Client: Which surface of the target does this nanobody cover?

Consultant: It covers a patch where the two ends of the target chain meet neighboring strands and a helix, mixing hydrophobic and charged side chains. The target is a ferrous iron transporter FeoA-like domain-containing protein from Methanomicrobiales. All structures and effects on binding here are computed, not measured.

Client: I number each chain sequentially, without an antibody numbering scheme.

The target is: MVPLSLMKTGDKVVVRAIQGTGHLAKTLGQLGIIIGIELTIIQKAKESVIVRIGESRYALGAGAASMVLVEPQI

The starting binder is: QVQLVESGGGLVQAGGSLRLSCAASGFTSSIREEAWFRRAPGKEREFVAAINLSGGRTWYTDSVKGRFTISRDHAKNTVSLQMNSLRPEDTAVYYCAADTYDSVTGEWLSYWGQGTRVTVSA

Predicted structure:
């Protein structure tokens, strides 16, 4: 399990855990970011990470990305 | 029968080094990744380092980059954490973790060791 914030552009990952408060888990769940889902890292910026889930793209703040633990596929 | 056993913890002065090892036994599914987490007194467990066992890719939390090195001994099937330039804030119980994927069941599982204590004195 590795923080999503440490992934590189192009990485494919599976969400394994969400750290922090239940509010963060609820907010991410509304975007479809739940345990077991596959993400692709599209772009990294200093304060955000852009991920793709299926056909949709989402921006996560750096703080939220550090709380999402993932299993890297590559 | 699945076990992860950490070793190599102890007391060391600031600026010193320790090498932690994680021995894995009893696994029937291939281990995909091994990681080190740590828990300091009064704090939540935090990620330290990880290694992907098929490609050898590594990750480190920012506070340990350049000081800690995670590596695998392919012959002994062990994962080690070389900790150099230790600081008092590195004082924690260090846990080894392994992630497995069972392609028959489709299940991801995480396994944890009991931990090894590292104390860094000023």

How do they fit together?

Consultant: The binder's framework residues Phe37, Phe47 and Trp112, with Trp59 in CDR2, cover target Met1, Val2, Pro3, Leu6, Met7, Leu69 and Pro72. Glu33 in CDR1 and Asp99 in CDR3 hydrogen-bond to the target's Met1 backbone. Binder Asp99, Trp108 and Ser110 meet target Arg16, while Arg57 in CDR2 pairs with target Asp11. This design is our first reference, meaning the best so far.

Client: What happens in the first trial, Glu33Tyr/Trp59Phe?

Consultant: Predicted affinity decreases. At binder position 33, tyrosine trades the hydrogen bond to target Met1 for one to the Pro72 backbone. The smaller ring at 59 keeps target Val2, Met7 and Pro72 but loses Leu6. Either change could be responsible.

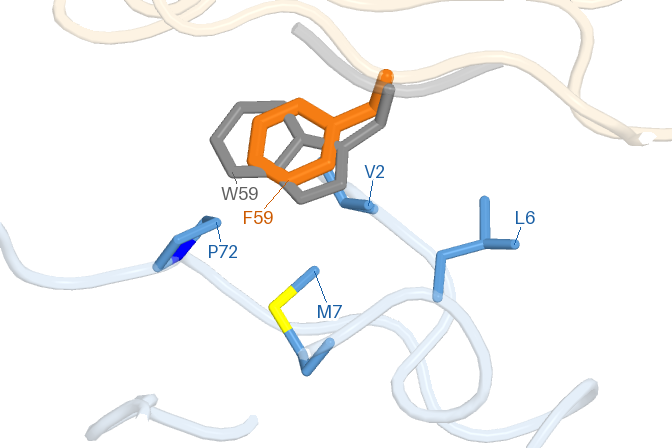
Binder Trp59Phe is shown with target Val2, Leu6, Met7 and Pro72, with the old side chain gray, the new one orange and target residues blue. The close-ups each come from a single predicted structure, whose polar contacts are dashed; the text counts only contacts that most of the models share.

Client: What about Arg57Asn/Trp59Ser/Ser110Phe?

Consultant: That is computed to be strongly unfavorable. The variant has no reliable placement, so its contacts are unknown. It removes the charge paired with target Asp11, the large ring over the hydrophobic patch and the hydroxyl beside target Arg16, and these losses may add up.

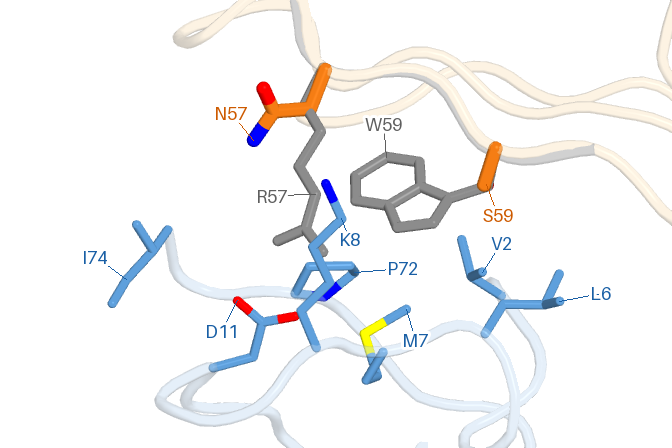
Binder Trp59Ser and Arg57Asn are overlaid on the reference pose beside target Val2, Leu6, Met7, Lys8, Asp11 and Pro72.

Client: And Trp59Phe/Asp99Leu?

Consultant: Predicted affinity decreases sharply, and the binding geometry is uncertain. In the reference, binder Asp99 bonds to the target's Met1 backbone and forms a salt bridge with its Arg16. A leucine side chain can do neither, which plausibly compounds the effect of the smaller ring at 59.

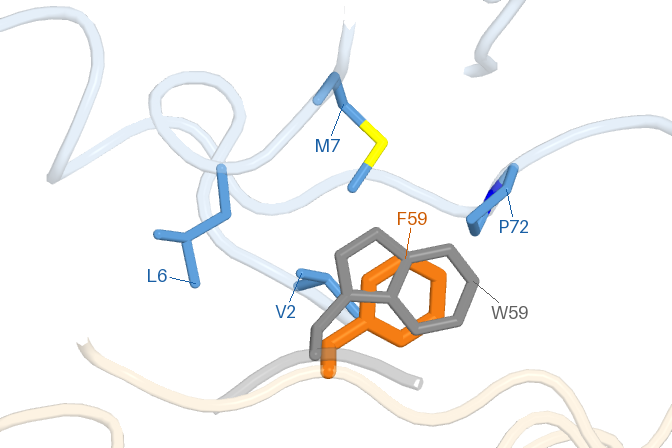
Binder Trp59Phe appears with target Val2, Leu6, Met7 and Pro72.

Client: How does Arg32Tyr/Gly55Arg/Ser110Gln fare?

Consultant: It is computed to be favorable and becomes the reference. Binder Gln110 lies against target Met1 and bonds to the backbone of Arg16, the residue serine also engages. Binder Ala97 gains contact with Met1, although Arg57 loses its salt bridge and Trp59 loses target Leu6. Positions 32 in CDR1 and 55 in CDR2 make no lasting contact before or after, so the contacts do not clearly explain the gain.

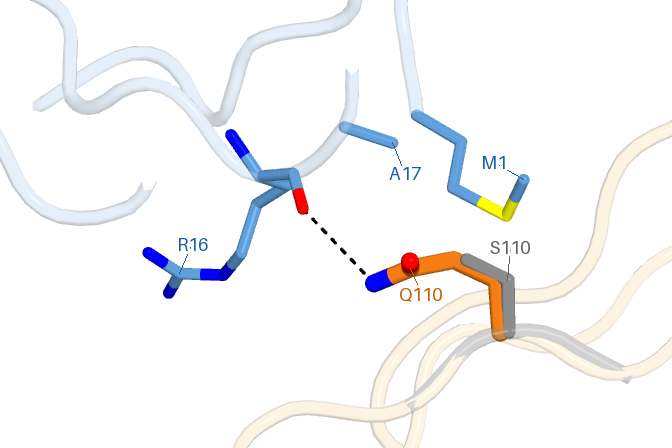
Binder Ser110Gln is shown with target Met1, Arg16 and Ala17, the old binder overlaid on the new pose.

Client: What does Arg55Trp/Trp108Glu do?

Consultant: It brings a large decrease in predicted affinity, with no dependable model of the complex. Binder Arg55 has no steady partner in the reference, whereas Trp108 in CDR3 rests against target Arg16. Glutamate might seem a good match for arginine, but it gives up the broad aromatic face, which is the likelier cost.

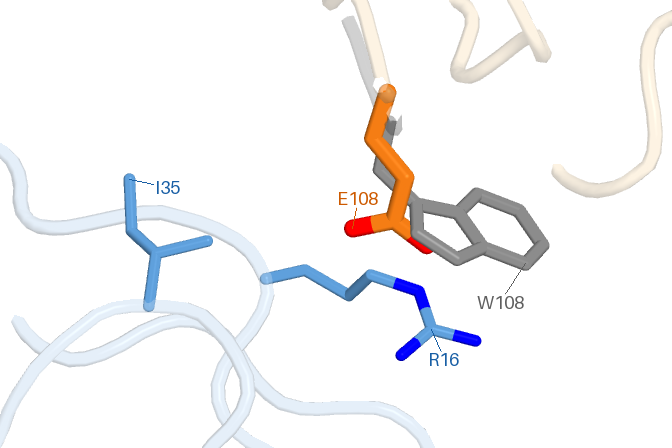
Binder Trp108Glu is overlaid on the reference pose near target Arg16 and Ile35.

Client: And Leu109Met/Gln110Ser, both in CDR3?

Consultant: Predicted affinity increases, and both changes carry forward. Binder Met109 just grazes target Arg16, where leucine has no steady contact, and the restored Ser110 hydrogen-bonds to that arginine. Some packing around target Met1 goes, but binder Tyr32 now bonds to the target's Pro72 backbone, Arg57 regains target Asp11, and Trp59 regains target Leu6. The benefit may come from this wider resettling.

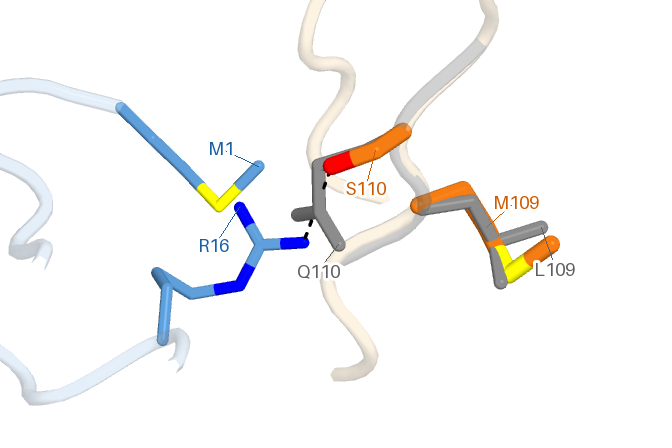
Binder Gln110Ser and Leu109Met appear with target Met1 and Arg16, the old binder overlaid on the new pose.

Client: How does Tyr32Asn/Trp59Phe compare with that reference?

Consultant: It is computed to be unfavorable. Binder Asn32 loses the bond to target Pro72, perhaps because it is too short. Phe59 touches the same target residues as tryptophan, though its smaller surface may also contribute.

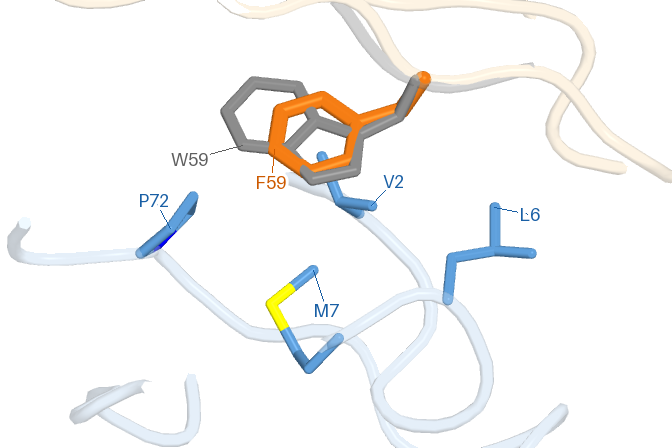
Target Val2, Leu6, Met7 and Pro72 are drawn around binder Trp59Phe.

Client: What about Trp59Val/Trp108Val/Met109Tyr?

Consultant: Predicted affinity decreases greatly, and the binder cannot be placed with confidence. Valine probably cannot span the hydrophobic patch from position 59, or cover target Arg16 and Glu71 from 108. The effect of the bulkier residue at 109 cannot be separated out.

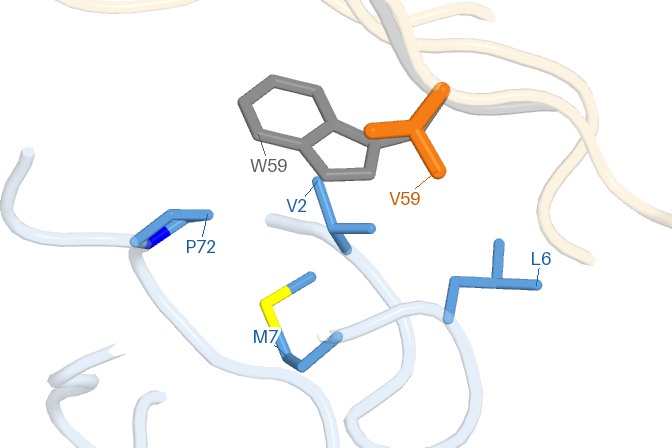
Binder Trp59Val is overlaid on the reference pose with target Val2, Leu6, Met7 and Pro72.

Client: And Trp59Phe/Asp99Leu/Ser110Trp?

Consultant: This trial is computed to be highly unfavorable, leaving no trustworthy pose. It repeats an earlier unfavorable pair and also replaces the small hydrogen-bonding partner of target Arg16 with a bulky ring. Extra hydrophobic surface apparently does not compensate for the polar groups removed.

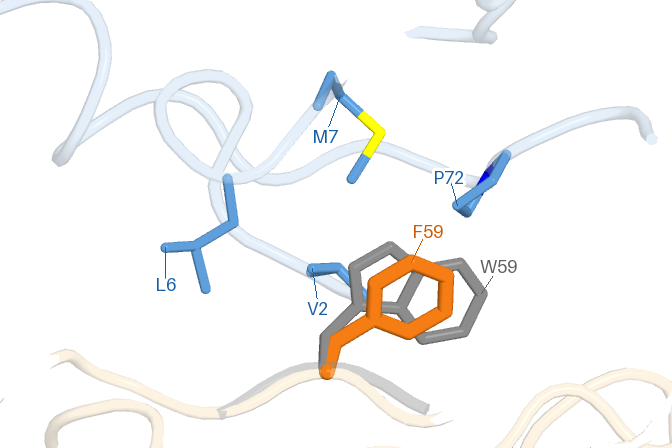
Binder Trp59Phe is laid onto the reference pose beside target Val2, Leu6, Met7 and Pro72.

Client: What comes of Trp59Val/Asp99Ser/Trp108Phe?

Consultant: There is a steep decrease in predicted affinity, and the new contacts are unresolved. Binder position 99 stays polar and 108 stays aromatic, but the charge is gone and both tryptophans shrink. That likely weakens packing on the hydrophobic patch and around target Arg16.

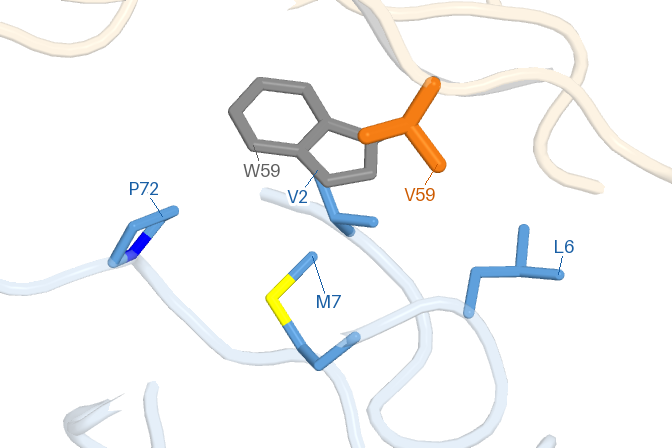
Binder Trp59Val appears with target Val2, Leu6, Met7 and Pro72.

Client: What about Leu53Val/Ser54Arg in CDR2?

Consultant: Predicted affinity increases, making this the reference. Neither original residue has a steady target contact, nor does Val53, and Arg54 only brushes the target's last residue, Ile74. Such light contact explains little; an effect on loop shape is possible.

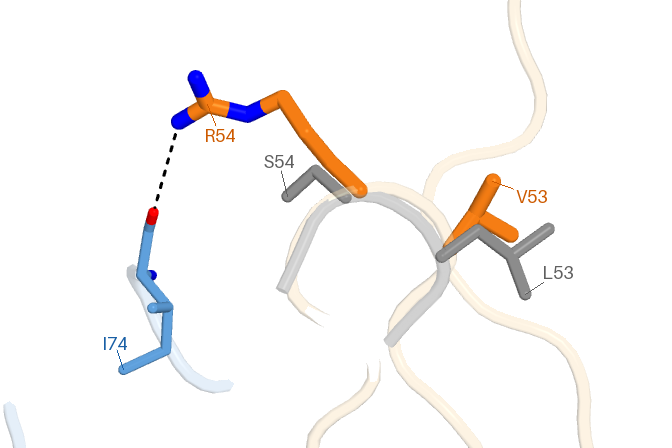
Binder Ser54Arg and Leu53Val are shown with target Ile74.

Client: How does Arg55Leu/Asp99Gly do?

Consultant: It is computed to be strongly unfavorable. Binder Arg55 lies against target Ile74 in this reference, and leucine keeps that contact and adds Pro72. Gly99, however, loses the bond to target Met1 and the packing against Glu71, while binder Tyr32 loses its bonds to the target's Pro72 and Ile74 backbones. Losing aspartate seems the likelier cause, with effects that may spread across the interface.

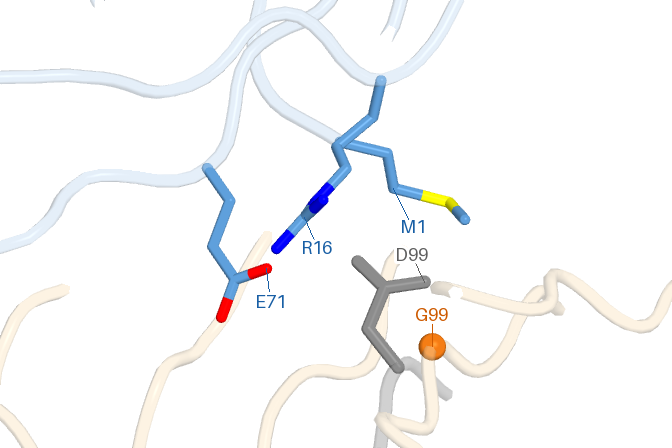
Binder Asp99Gly is shown with target Met1, Arg16 and Glu71.

Client: And Arg54Lys/Asp99Thr?

Consultant: Predicted affinity decreases. Binder Lys54 loses the faint contact with target Ile74. Thr99 replaces a like-charge pairing with a hydrogen bond to target Glu71, which looks attractive, but it loses the bond to the Met1 backbone. That bond may be worth more, especially as the target's amino terminus can carry a positive charge.

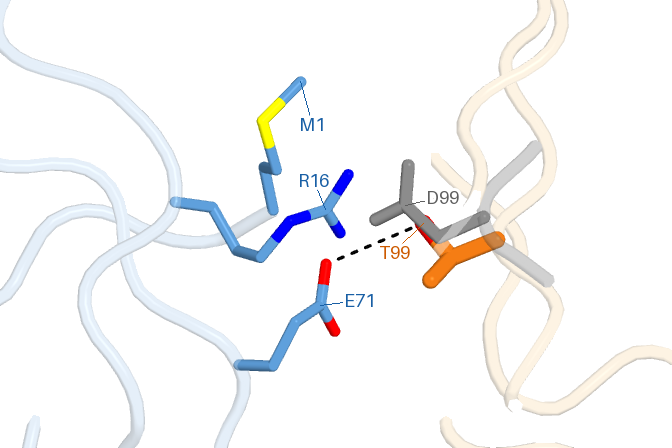
Binder Asp99Thr appears beside target Met1, Arg16 and Glu71.

Client: What happens with Glu33Lys/Arg54Val?

Consultant: The pair is computed to be very unfavorable, with no reliable binding geometry. Binder Glu33 sits near target Glu71, so lysine might be expected to relieve repulsion. Yet it removes the acceptor for the bond to target Met1 and could repel the amino terminus. Position 54 has only its marginal contact to lose, though its share is unknown.

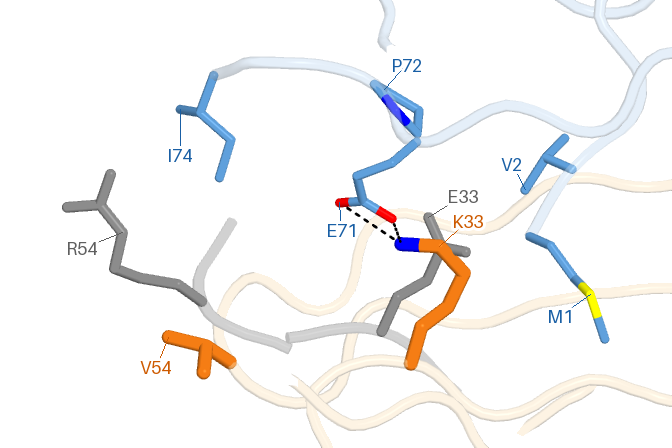
Binder Glu33Lys and Arg54Val are shown with target Met1, Val2, Glu71, Pro72 and Ile74.

Client: And Tyr32Gln/Glu33Tyr in CDR1?

Consultant: Predicted affinity decreases sharply. Binder Gln32 loses the backbone bonds to target Pro72 and Ile74. Tyr33 touches and bonds to Pro72 but gives up target Met1. Shifting the tyrosine along by one position thus appears to loosen the hold on both ends of the target.

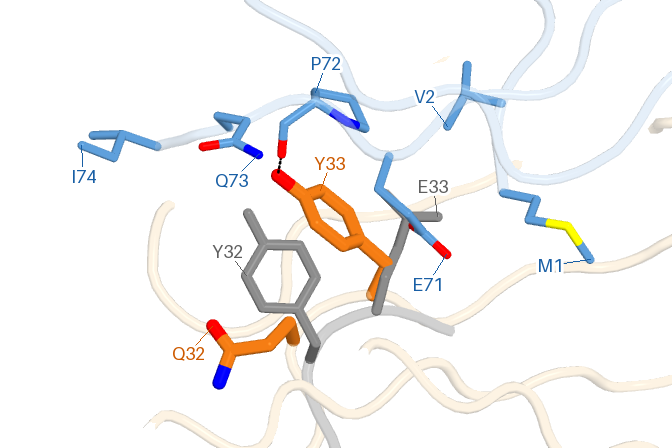
Binder Glu33Tyr and Tyr32Gln appear with target Met1, Val2, Glu71, Pro72, Gln73 and Ile74.

Client: What about Arg57Asn/Asp99Thr?

Consultant: The decrease in predicted affinity is large, and the pose is uncertain. Asparagine cannot keep binder Arg57's salt bridge to target Asp11, and Thr99 may again forfeit the bond to target Met1. Removing like charges near target Lys8 and Glu71 apparently does not offset this.

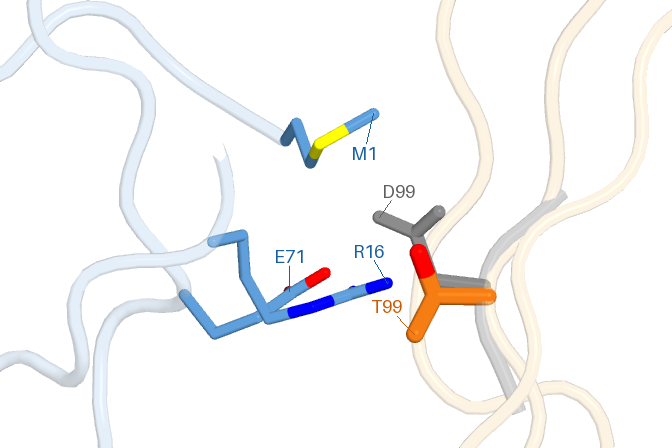
Binder Asp99Thr is overlaid on the reference pose with target Met1, Arg16 and Glu71.

Client: And Arg57Tyr/Asp99His/Trp108Gln?

Consultant: That is computed to be strongly unfavorable, and no convincing complex emerges. It removes the positive partner of target Asp11, an acidic partner of Met1 and the ring against Arg16 and Glu71. Any of these could matter.

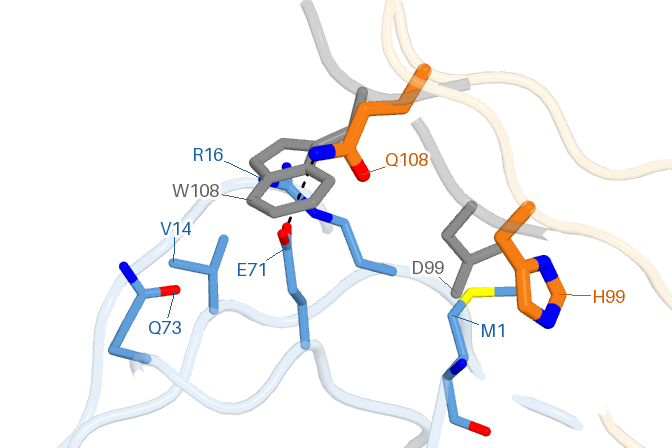
Binder Trp108Gln and Asp99His are shown with target Met1, Val14, Arg16, Glu71 and Gln73.

Client: Which design ranks best overall?

Consultant: The reference set by Leu53Val/Ser54Arg does, with a confidently modelled interface and predicted binding far better than the starting design's. It differs from the start by Arg32Tyr/Leu53Val/Ser54Arg/Gly55Arg/Leu109Met.

Its sequence is: QVQLVESGGGLVQAGGSLRLSCAASGFTSSIYEEAWFRRAPGKEREFVAAINVRRGRTWYTDSVKGRFTISRDHAKNTVSLQMNSLRPEDTAVYYCAADTYDSVTGEWMSYWGQGTRVTVSA

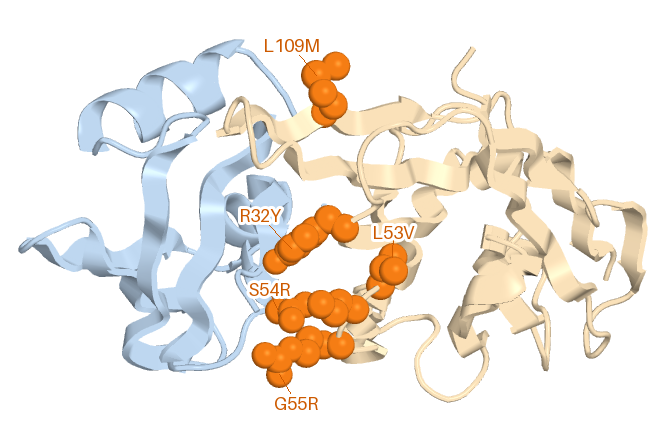
The whole final complex shows the target in pale blue and the binder in pale orange, with side chains that differ from the start as orange spheres.

Client: So what does this target want from a binder?

Consultant: Every trial combines changes, so individual preferences are inferences. The predictions favor acidic Glu33 and Asp99 on the binder, bonded to the target's Met1 backbone despite nearby Glu71. They favor large aromatics, with Trp59 over target Val2, Leu6, Met7 and Pro72, and Trp108 against target Arg16 and Glu71. Framework Phe37 and Phe47 add packing, though no trial varies them.

Around that core, the favored binder has Tyr32 bonding to the backbone of the target's tail, Arg55 against target Ile74, Arg57 paired with target Asp11 and a small, polar Ser110 at target Arg16. The predictions argue against shrinking tryptophan 59 or 108, replacing Tyr32 with a smaller amide, removing the charge at 57, or trading away either acid to relieve an apparent repulsion.